# Reading a minibinder interface on a HEAT repeat protein

A tryptophan near the end of the target chain, part of a short helical run of aromatic residues, is the landmark of this binding site. The target is a HEAT repeat domain-containing protein from Bacteroidota, possibly just one domain of it, and the binder is a three-helix protein of 73 residues. None of these binders has been made or tested; all structures and outcomes are computed.

Target sequence: MKTINQIIKELIPPADYQHRNGFSNEHLVLNLTDQDKREVEKRLIEMLETKDDELIGETLAILKSTDSLTSLNKRLNSAKSATSKIIWASYINEVKGGDTEMKDLALKEFDNVKDKYSRITIFHYLSQFQDSRIKEKIRSYIDHSDYLTAYNARTALGIDTQEIVTRERNKDKNWWEFWKK

Starting binder: MSKKYTREEQKEIRKKAREILKELKKELKKQGLDELLKNVERLVRIVDKNPSEDGPLNLLIIYKEAMEEAKSR

Predicted complex (target, then binder):
């Protein structure tokens, strides 16, 4: 049986790059007792007072932590970029089971995301709002000439990616050999 | 015409992709490209959360494009 400190360390590992790859907190949270969930929730809310770590917000959203809403709104209100605003709004939207104000904010801020890499990432957060207006904007990217843009727009919408993948692999039939060097 | 990889080939591709991405992350941190590093970390996490045969290709392209972006500075 794991202590609360061990559980928190697994949920919110140090920010170094080797410890964060591919880790999903949903599995960890689903296996907790109700008592442990409440203690983890309390600890994560306390941590959010001094850290703006997105993984804390994600985990509180998985927990459906209504007690965290004040802290989540504080992080949303202090967010400086459109990307951060959309991300923190997505956690609040998830905790509330859908929220018109958060959907409206995400739709508006989508227009302000200019950086390609930010846009590609945000497709996945934007789809979580389950808002038809937001989905329509994502749909305008499903045939984009940039591979990562088209691929991620399609996966965010649950659209088949085979055409995009095939086209990219055909651009350089020796990409596997490059990979080995 | 897409190539399907065997299970062993996909495993080797993923191993190599992660080695290269560790190198990329170190380089982006060294150059102080914090915004790009943050987005790369988010994209790698998205790829790992949604396993598919396309994962290795996506990781390669993230690496190639982020390194080209770093060189343009």
């Amino acid at each position: 049986m794991k202590t609360i400190n061990q559980i928190i360390k697994e949920l919110i590992p140090p920010a170094d790059y080797q410890h964060r790859n591919g880790f999903s907190n949903e599995h960890l949270v689903l296996n907790l007792t109700d008592q442990d969930k409440r203690e983890v929730e309390k600890r994560l809310i306390e941590m959010l007072e001094t850290k703006d770590d997105e993984l804390i917000g994600e985990t509180l959203a998985i927990l459906k932590s209504t007690d965290s809403l004040t802290s989540l709104n504080k992080r949303l209100n202090s967010a400086k970029s459109a990307t951060s605003k959309i991300i923190w709004a997505s956690y609040i939207n998830e905790v509330k089971g859908g929220d018109t104000e958060m959907k409206d904010l995400a739709l508006k801020e989508f227009d302000n995301v200019k950086d390609k890499y930010s846009r590609i990432t945000i497709f996945h957060y934007l789809s979580q709002f389950q808002d038809s207006r937001i989905k329509e904007k994502i749909r305008s990217y499903i045939d984009h000439s940039d591979y990562l843009t088209a691929y991620n727009a399609r996966t965010a919408l649950g659209i088949d990616t085979q055409e995009i993948v095939t086209r990219e692999r055909n651009k350089d039939k020796n990409w596997w050999e490059f990979w080995k060097k | 015409m897409s190539k399907k990889y065997t299970r062993e080939e996909q495993k080797e591709i993923r191993k190599k992709a992660r080695e290269i991405l560790k190198e990329l992350k170190k380089e982006l941190k060294k150059q102080g490209l914090d915004e790009l590093l943050k987005n790369v970390e988010r994209l790698v996490r998205i790829v790992d959360k949604n396993p598919s045969e396309d994962g290795p290709l996506n990781l390669l392209i993230i690496y190639k494009e982020a390194m080209e972006e770093a060189k343009s500075r």

Each step applies one or more swaps to the baseline, the best binder so far.

## The central tyrosines and their neighbors

Step 1. Binder N39, on helix 2, rests against target Y117 and hydrogen-bonds to S118. What does N39Y do?

Prediction: The modelled interaction gets weaker, and N39 stays. The tyrosine keeps both contacts and also presses against target S118, so the contacts offer no clear explanation.

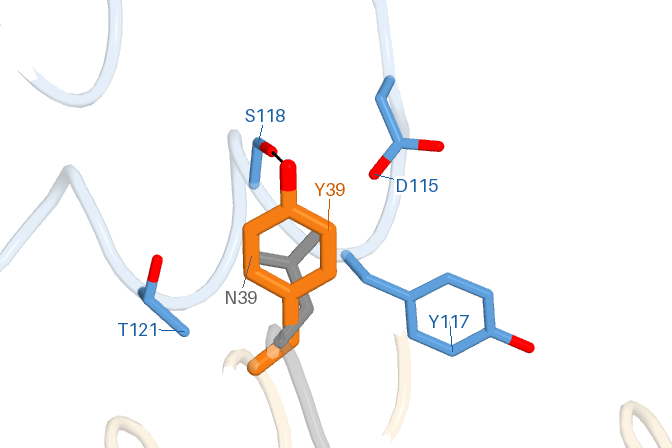
N39Y near target Y117, S118 and T121, with the old side chain gray, the new one orange and target residues blue. Here and below, any dashes link polar atoms that lie close in one sampled model; some don't hold up in repeat predictions, and the text doesn't count them.

Step 2. On binder helix 3, L57 touches target R169 and W175, N58 lies against target Y147 and Y151 and hydrogen-bonds to the former, and Y63 has no steady partner. How does L57Y/N58Q/Y63F fare?

Prediction: It is favored by the calculation and becomes the baseline. Binder Y57 lies against target W176 and W179 and hydrogen-bonds to the W176 backbone. Q58 keeps the asparagine's contacts, and F63 stays off the interface. A ring with a hydroxyl plausibly suits the tryptophan patch, but no swap can be credited alone.

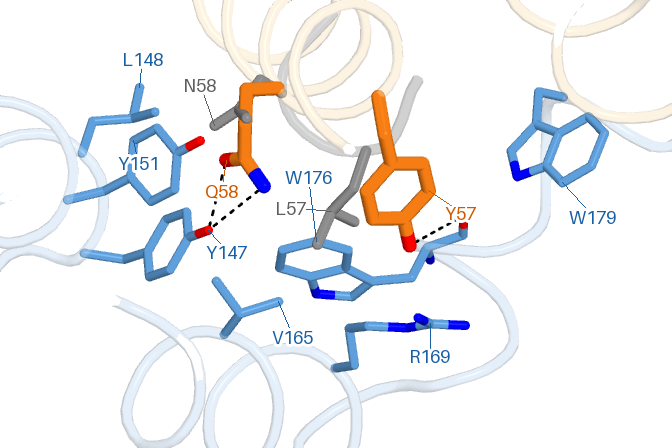
L57Y and N58Q with target Y147, Y151, W176 and W179.

Step 3. Binder N39 meets target Y117 and S118, while binder R42 forms a salt bridge with target E54 and touches I87 and T121. Binder K64 leans on target W175 and F178. What follows from N39E/R42H/K64R?

Prediction: Computed affinity falls sharply, and the set is dropped. Binder E39 hydrogen-bonds to target T121 instead of S118, H42 has only a hydrogen bond to target E54 and misses I87, and R64 loses target F178. Removing a positive charge beside E54 is one likely cost.

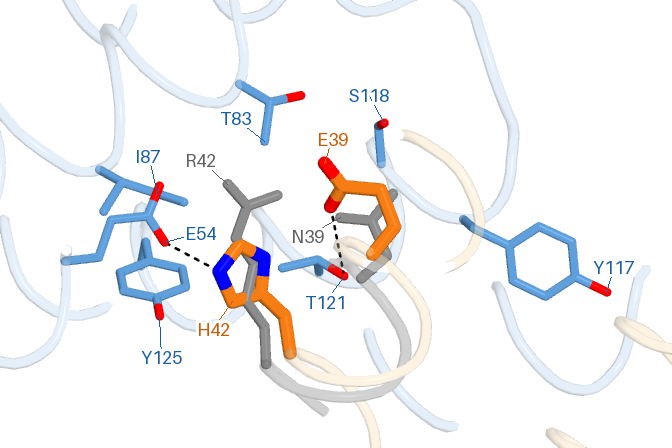
N39E and R42H with target E54, I87, S118 and T121.

Step 4. Binder Q58 hydrogen-bonds to target Y147, K64 touches target W175 and F178, and E65 pairs with target K116 beside L148. What does Q58Y/K64Q/E65D bring?

Prediction: The set is predicted to impair binding and is discarded. Binder Y58 leaves target Y147 for L148 and N152, and Q64 only grazes target W175. D65 keeps the salt bridge and adds a hydrogen bond to target Y117. Looser packing may be responsible, since binder I61 also loses contacts.

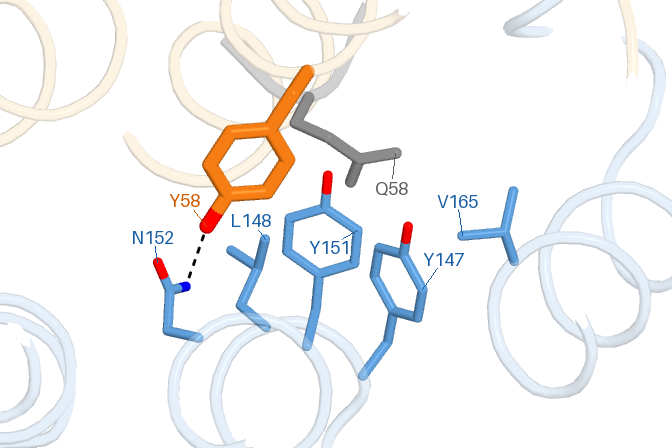
Q58Y with target Y147, L148, Y151 and N152.

## The tryptophan patch and the face of helix 3

Step 5. Binder K16, on helix 1, lies against target W179. What happens with K16Y?

Prediction: Computed affinity is about the same, so K16 remains. Tyrosine touches the same tryptophan, suggesting that lysine's hydrocarbon stem serves as well as a ring here.

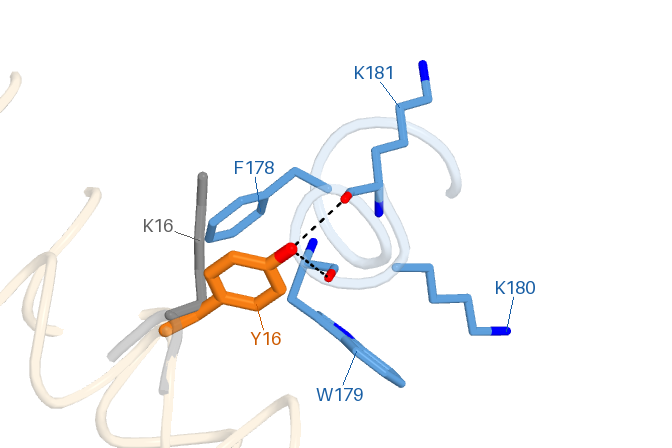
K16Y with target F178, W179, K180 and K181.

Step 6. Binder L43 nestles against target I120 and T121, Q58 against target Y147 and Y151, and L60 against target W179. How does the complex respond to L43F/Q58R/L60A?

Prediction: These swaps are predicted to destabilize it greatly, and none is kept. Binder F43 additionally reaches target N152, R58 gives up target Y147, and A60 still touches target W179. Binder I61 and I62 both lose contacts, so the larger side chains may disturb how helix 3 sits.

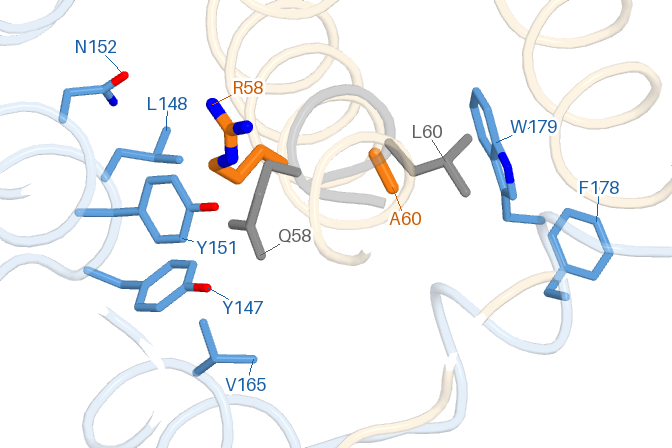
Q58R and L60A with target Y147, L148, Y151 and W179.

Step 7. Binder K25 and V44 have no steady target partners, while Q58 has its hydrogen bond to target Y147. Where does K25L/V44I/Q58E lead?

Prediction: The modelled interaction hardly changes, and the baseline stands. Binder L25 reaches target Y17, I44 brushes target N21, and E58 retains only target Y151. Either the bond to Y147 is dispensable or the new contacts offset its loss.

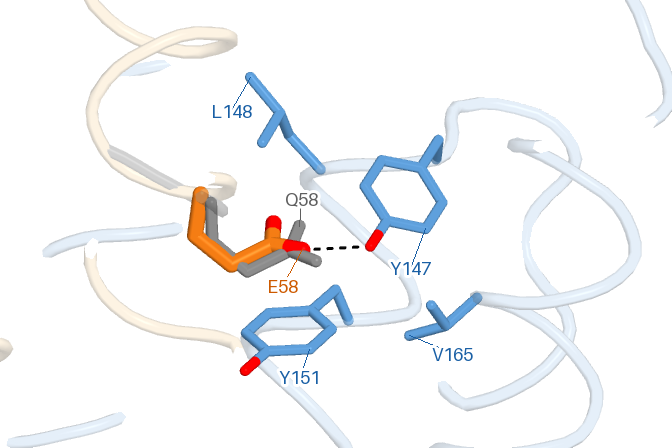
Q58E with target Y147, L148, Y151 and V165.

Step 8. Binder I13, on helix 1, touches target W179. What is the effect of I13F?

Prediction: The calculation has no clear preference, and I13 stays. The ring meets target W176 instead, while binder I61 loses that same residue, which looks like an even exchange.

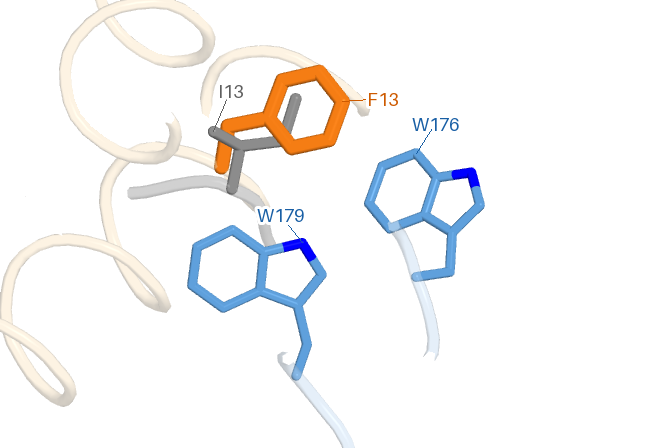
I13F with target W176 and W179.

Step 9. Binder K29 has no steady target contact, Y57 engages target W176 and W179, and Q58 engages target Y147 and Y151. What comes of K29E/Y57L/Q58E?

Prediction: The combination is disfavored by the calculation and set aside. Binder L57 touches target R169, W175 and W176 but cannot make tyrosine's hydrogen bond. E58 bonds to target N152 in place of Y147, and E29 makes no steady contact. Because Q58E appears in a neutral set in step 7, suspicion falls on Y57L, though it is not isolated.

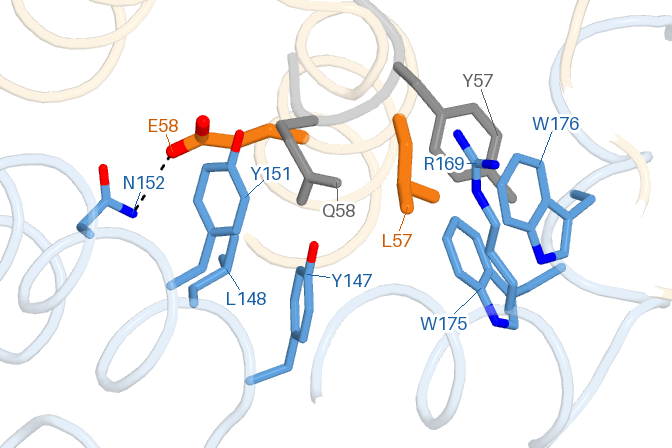
Y57L and Q58E with target Y151, N152, R169, W175 and W176.

Step 10. Binder I13 still rests on target W179. What if I13L moves the branch in its side chain?

Prediction: Expected affinity holds level, and the swap is not adopted. Leucine has no steady target contact, which suggests that this touch on W179 contributes little.

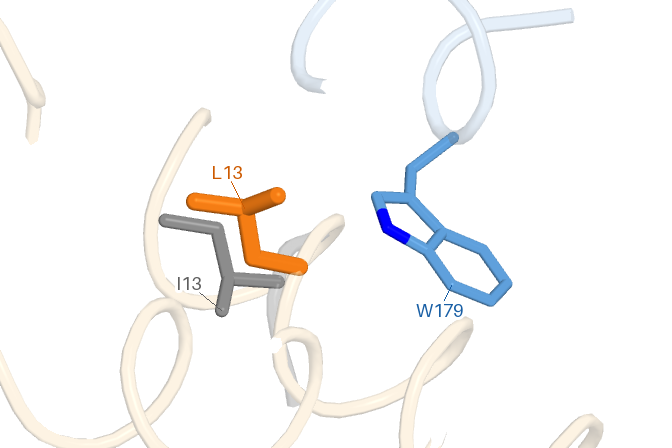
I13L with target W179.

## The acidic patch

Step 11. Binder R42 pairs with target E54 and stretches across I87 and T121. What does R42D do?

Prediction: The modelled interaction gets much weaker, so R42 is retained. Aspartate puts a negative charge beside target E54 and no longer reaches I87. Binder K38 picks up a salt bridge to E54, apparently without making up the loss. This supports the reading of step 3 that a long, positive side chain suits the spot.

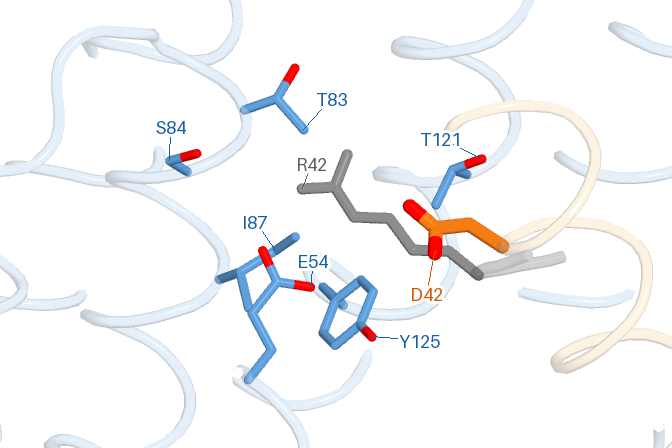
R42D with target E54, I87 and T121.

## The binder's loops and the middle of the interface

Step 12. Binder Y5, in the opening loop, only skims target R169 and W179. What happens when Y5F removes its hydroxyl?

Prediction: The swap is predicted to stabilize the complex and joins the baseline. F5 settles against target R169 and W176, binder Y57 hydrogen-bonds to the R169 backbone, and binder S2 reaches target T166. With no hydroxyl to keep solvated, the ring may sit closer to the target.

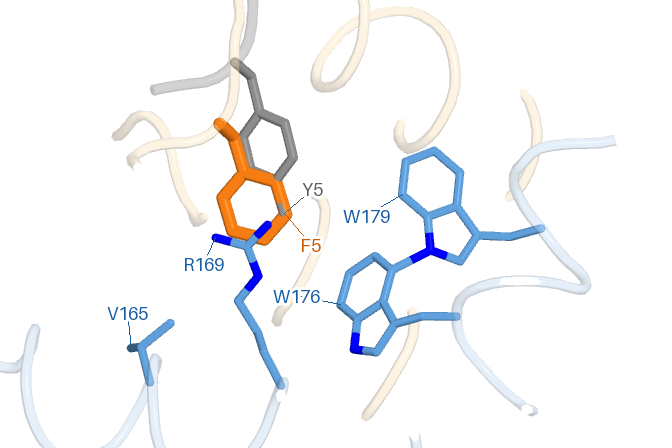
Y5F with target V165, R169, W176 and W179.

Step 13. Binder L43 makes nonpolar contact with target I120 and T121. How does the polar swap L43N compare?

Prediction: Computed binding is essentially unchanged, and L43 stays. Asparagine hydrogen-bonds to target T121, while binder I46 and I62 take up contact with T121 and I120, perhaps compensating for the missing leucine.

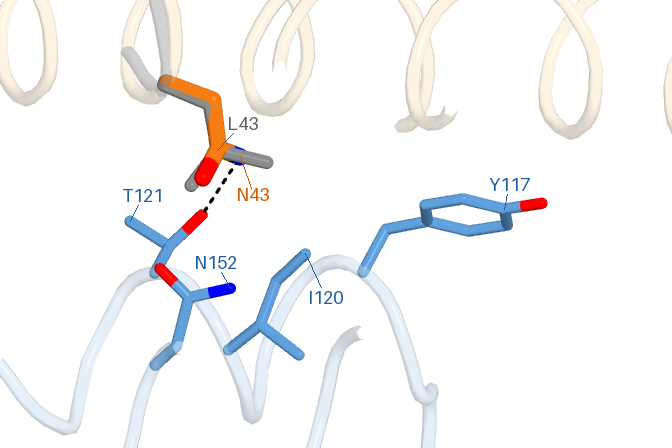
L43N with target Y117, I120, T121 and N152.

Step 14. Binder L43 covers target I120 and T121, and D54 hydrogen-bonds to target Y151 and touches V165. Binder E65 pairs with target K116, close to the like-charged D146. What results from L43T/D54V/E65W?

Prediction: The set is predicted to impair binding severely and is rejected. Binder T43 scarcely reaches target T121, V54 touches target Y151 without a hydrogen bond, and W65 lies on target Y117 and L148 without a salt bridge. The lost polar pairings probably matter, although their shares cannot be separated.

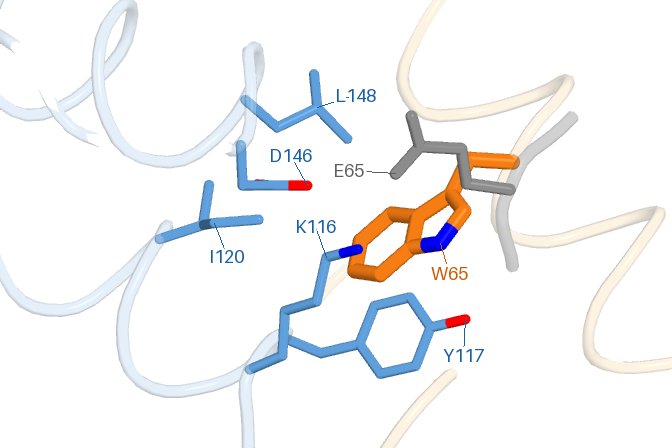
E65W with target K116, Y117, D146 and L148.

Step 15. Binder F5 lies against target R169 and W176. How does F5L fare?

Prediction: Computed affinity falls, and F5 is kept. Leucine makes only glancing contact with R169, and binder D54 loses its hydrogen bond to target Y151. Being nonpolar seems insufficient here, as a flat ring may fit better along the arginine.

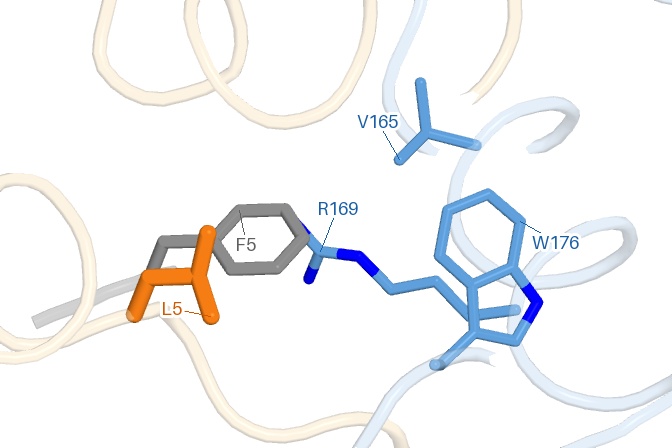
F5L with target V165, R169 and W176.

Step 16. Binder E53, in the loop before helix 3, has no steady contact with the target. What does E53N do?

Prediction: Computed affinity rises, and N53 enters the baseline. It has no steady target contact either, although binder A66 now touches target Y117. Removing a charge or altering the loop's shape could help indirectly, but the contacts do not settle the reason.

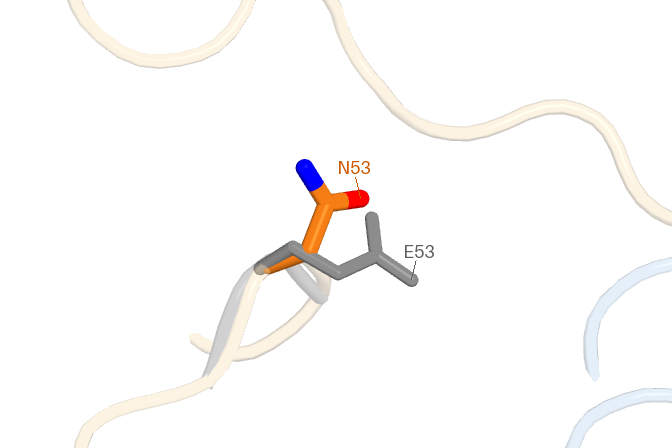
E53N, with no target residue close enough to be drawn.

Step 17. In this baseline, binder F5 rests on target R169. What happens when F5Y restores the hydroxyl?

Prediction: The swap is predicted to destabilize the complex, so F5 remains. Tyrosine only brushes R169. This mirrors step 12 and strengthens the inference that the hydroxyl hinders close packing.

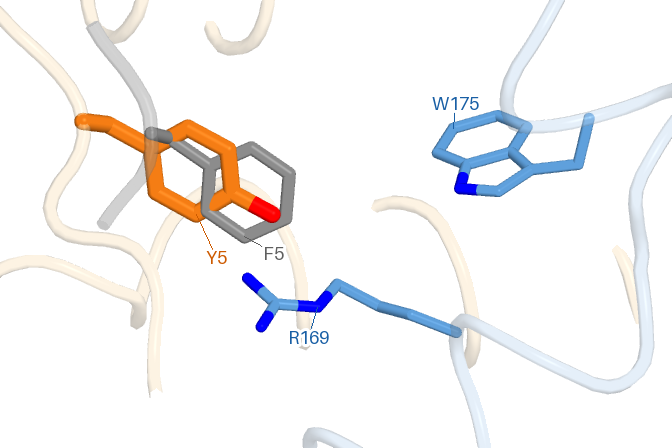
F5Y with target R169 and W175.

## The whole interface

The best design carries Y5F/E53N/L57Y/N58Q/Y63F. The calculation favors it over the start by a large margin and models its interface with confidence.

Final binder: MSKKFTREEQKEIRKKAREILKELKKELKKQGLDELLKNVERLVRIVDKNPSNDGPYQLLIIFKEAMEEAKSR

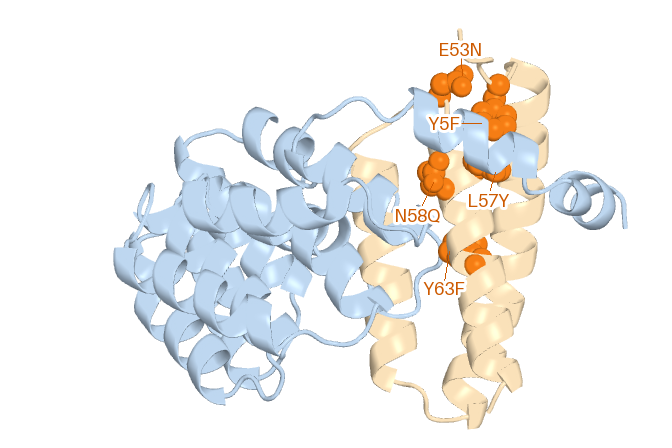
The final complex, with the target pale blue, the binder pale orange and side chains that differ from the start as orange spheres.

What does this target want from a binder? The clearest predictions, from single swaps, favor a long, positive arginine at binder position 42 facing target E54 and a phenylalanine at position 5 against target R169. They also favor asparagine over tyrosine at 39, beside target S118, and asparagine over glutamate at 53.

Grouped swaps give more tentative support to tyrosine at binder position 57 by the tryptophan patch and glutamine at 58 against target Y147 and Y151. They likewise suggest keeping aspartate at 54 for target Y151 and an acidic side chain at 65 for target K116. Binder R45 and K49 pair with target E58, and binder I61 and I62 cover target L148, but no swap probes these positions.

The predictions tolerate the single swaps tried at binder positions 13, 16 and 43. They disfavor a negative charge at 42, leucine or tyrosine at 5, and combinations that put tyrosine or arginine at 58 or replace the polar pairings of helix 3 with nonpolar contact.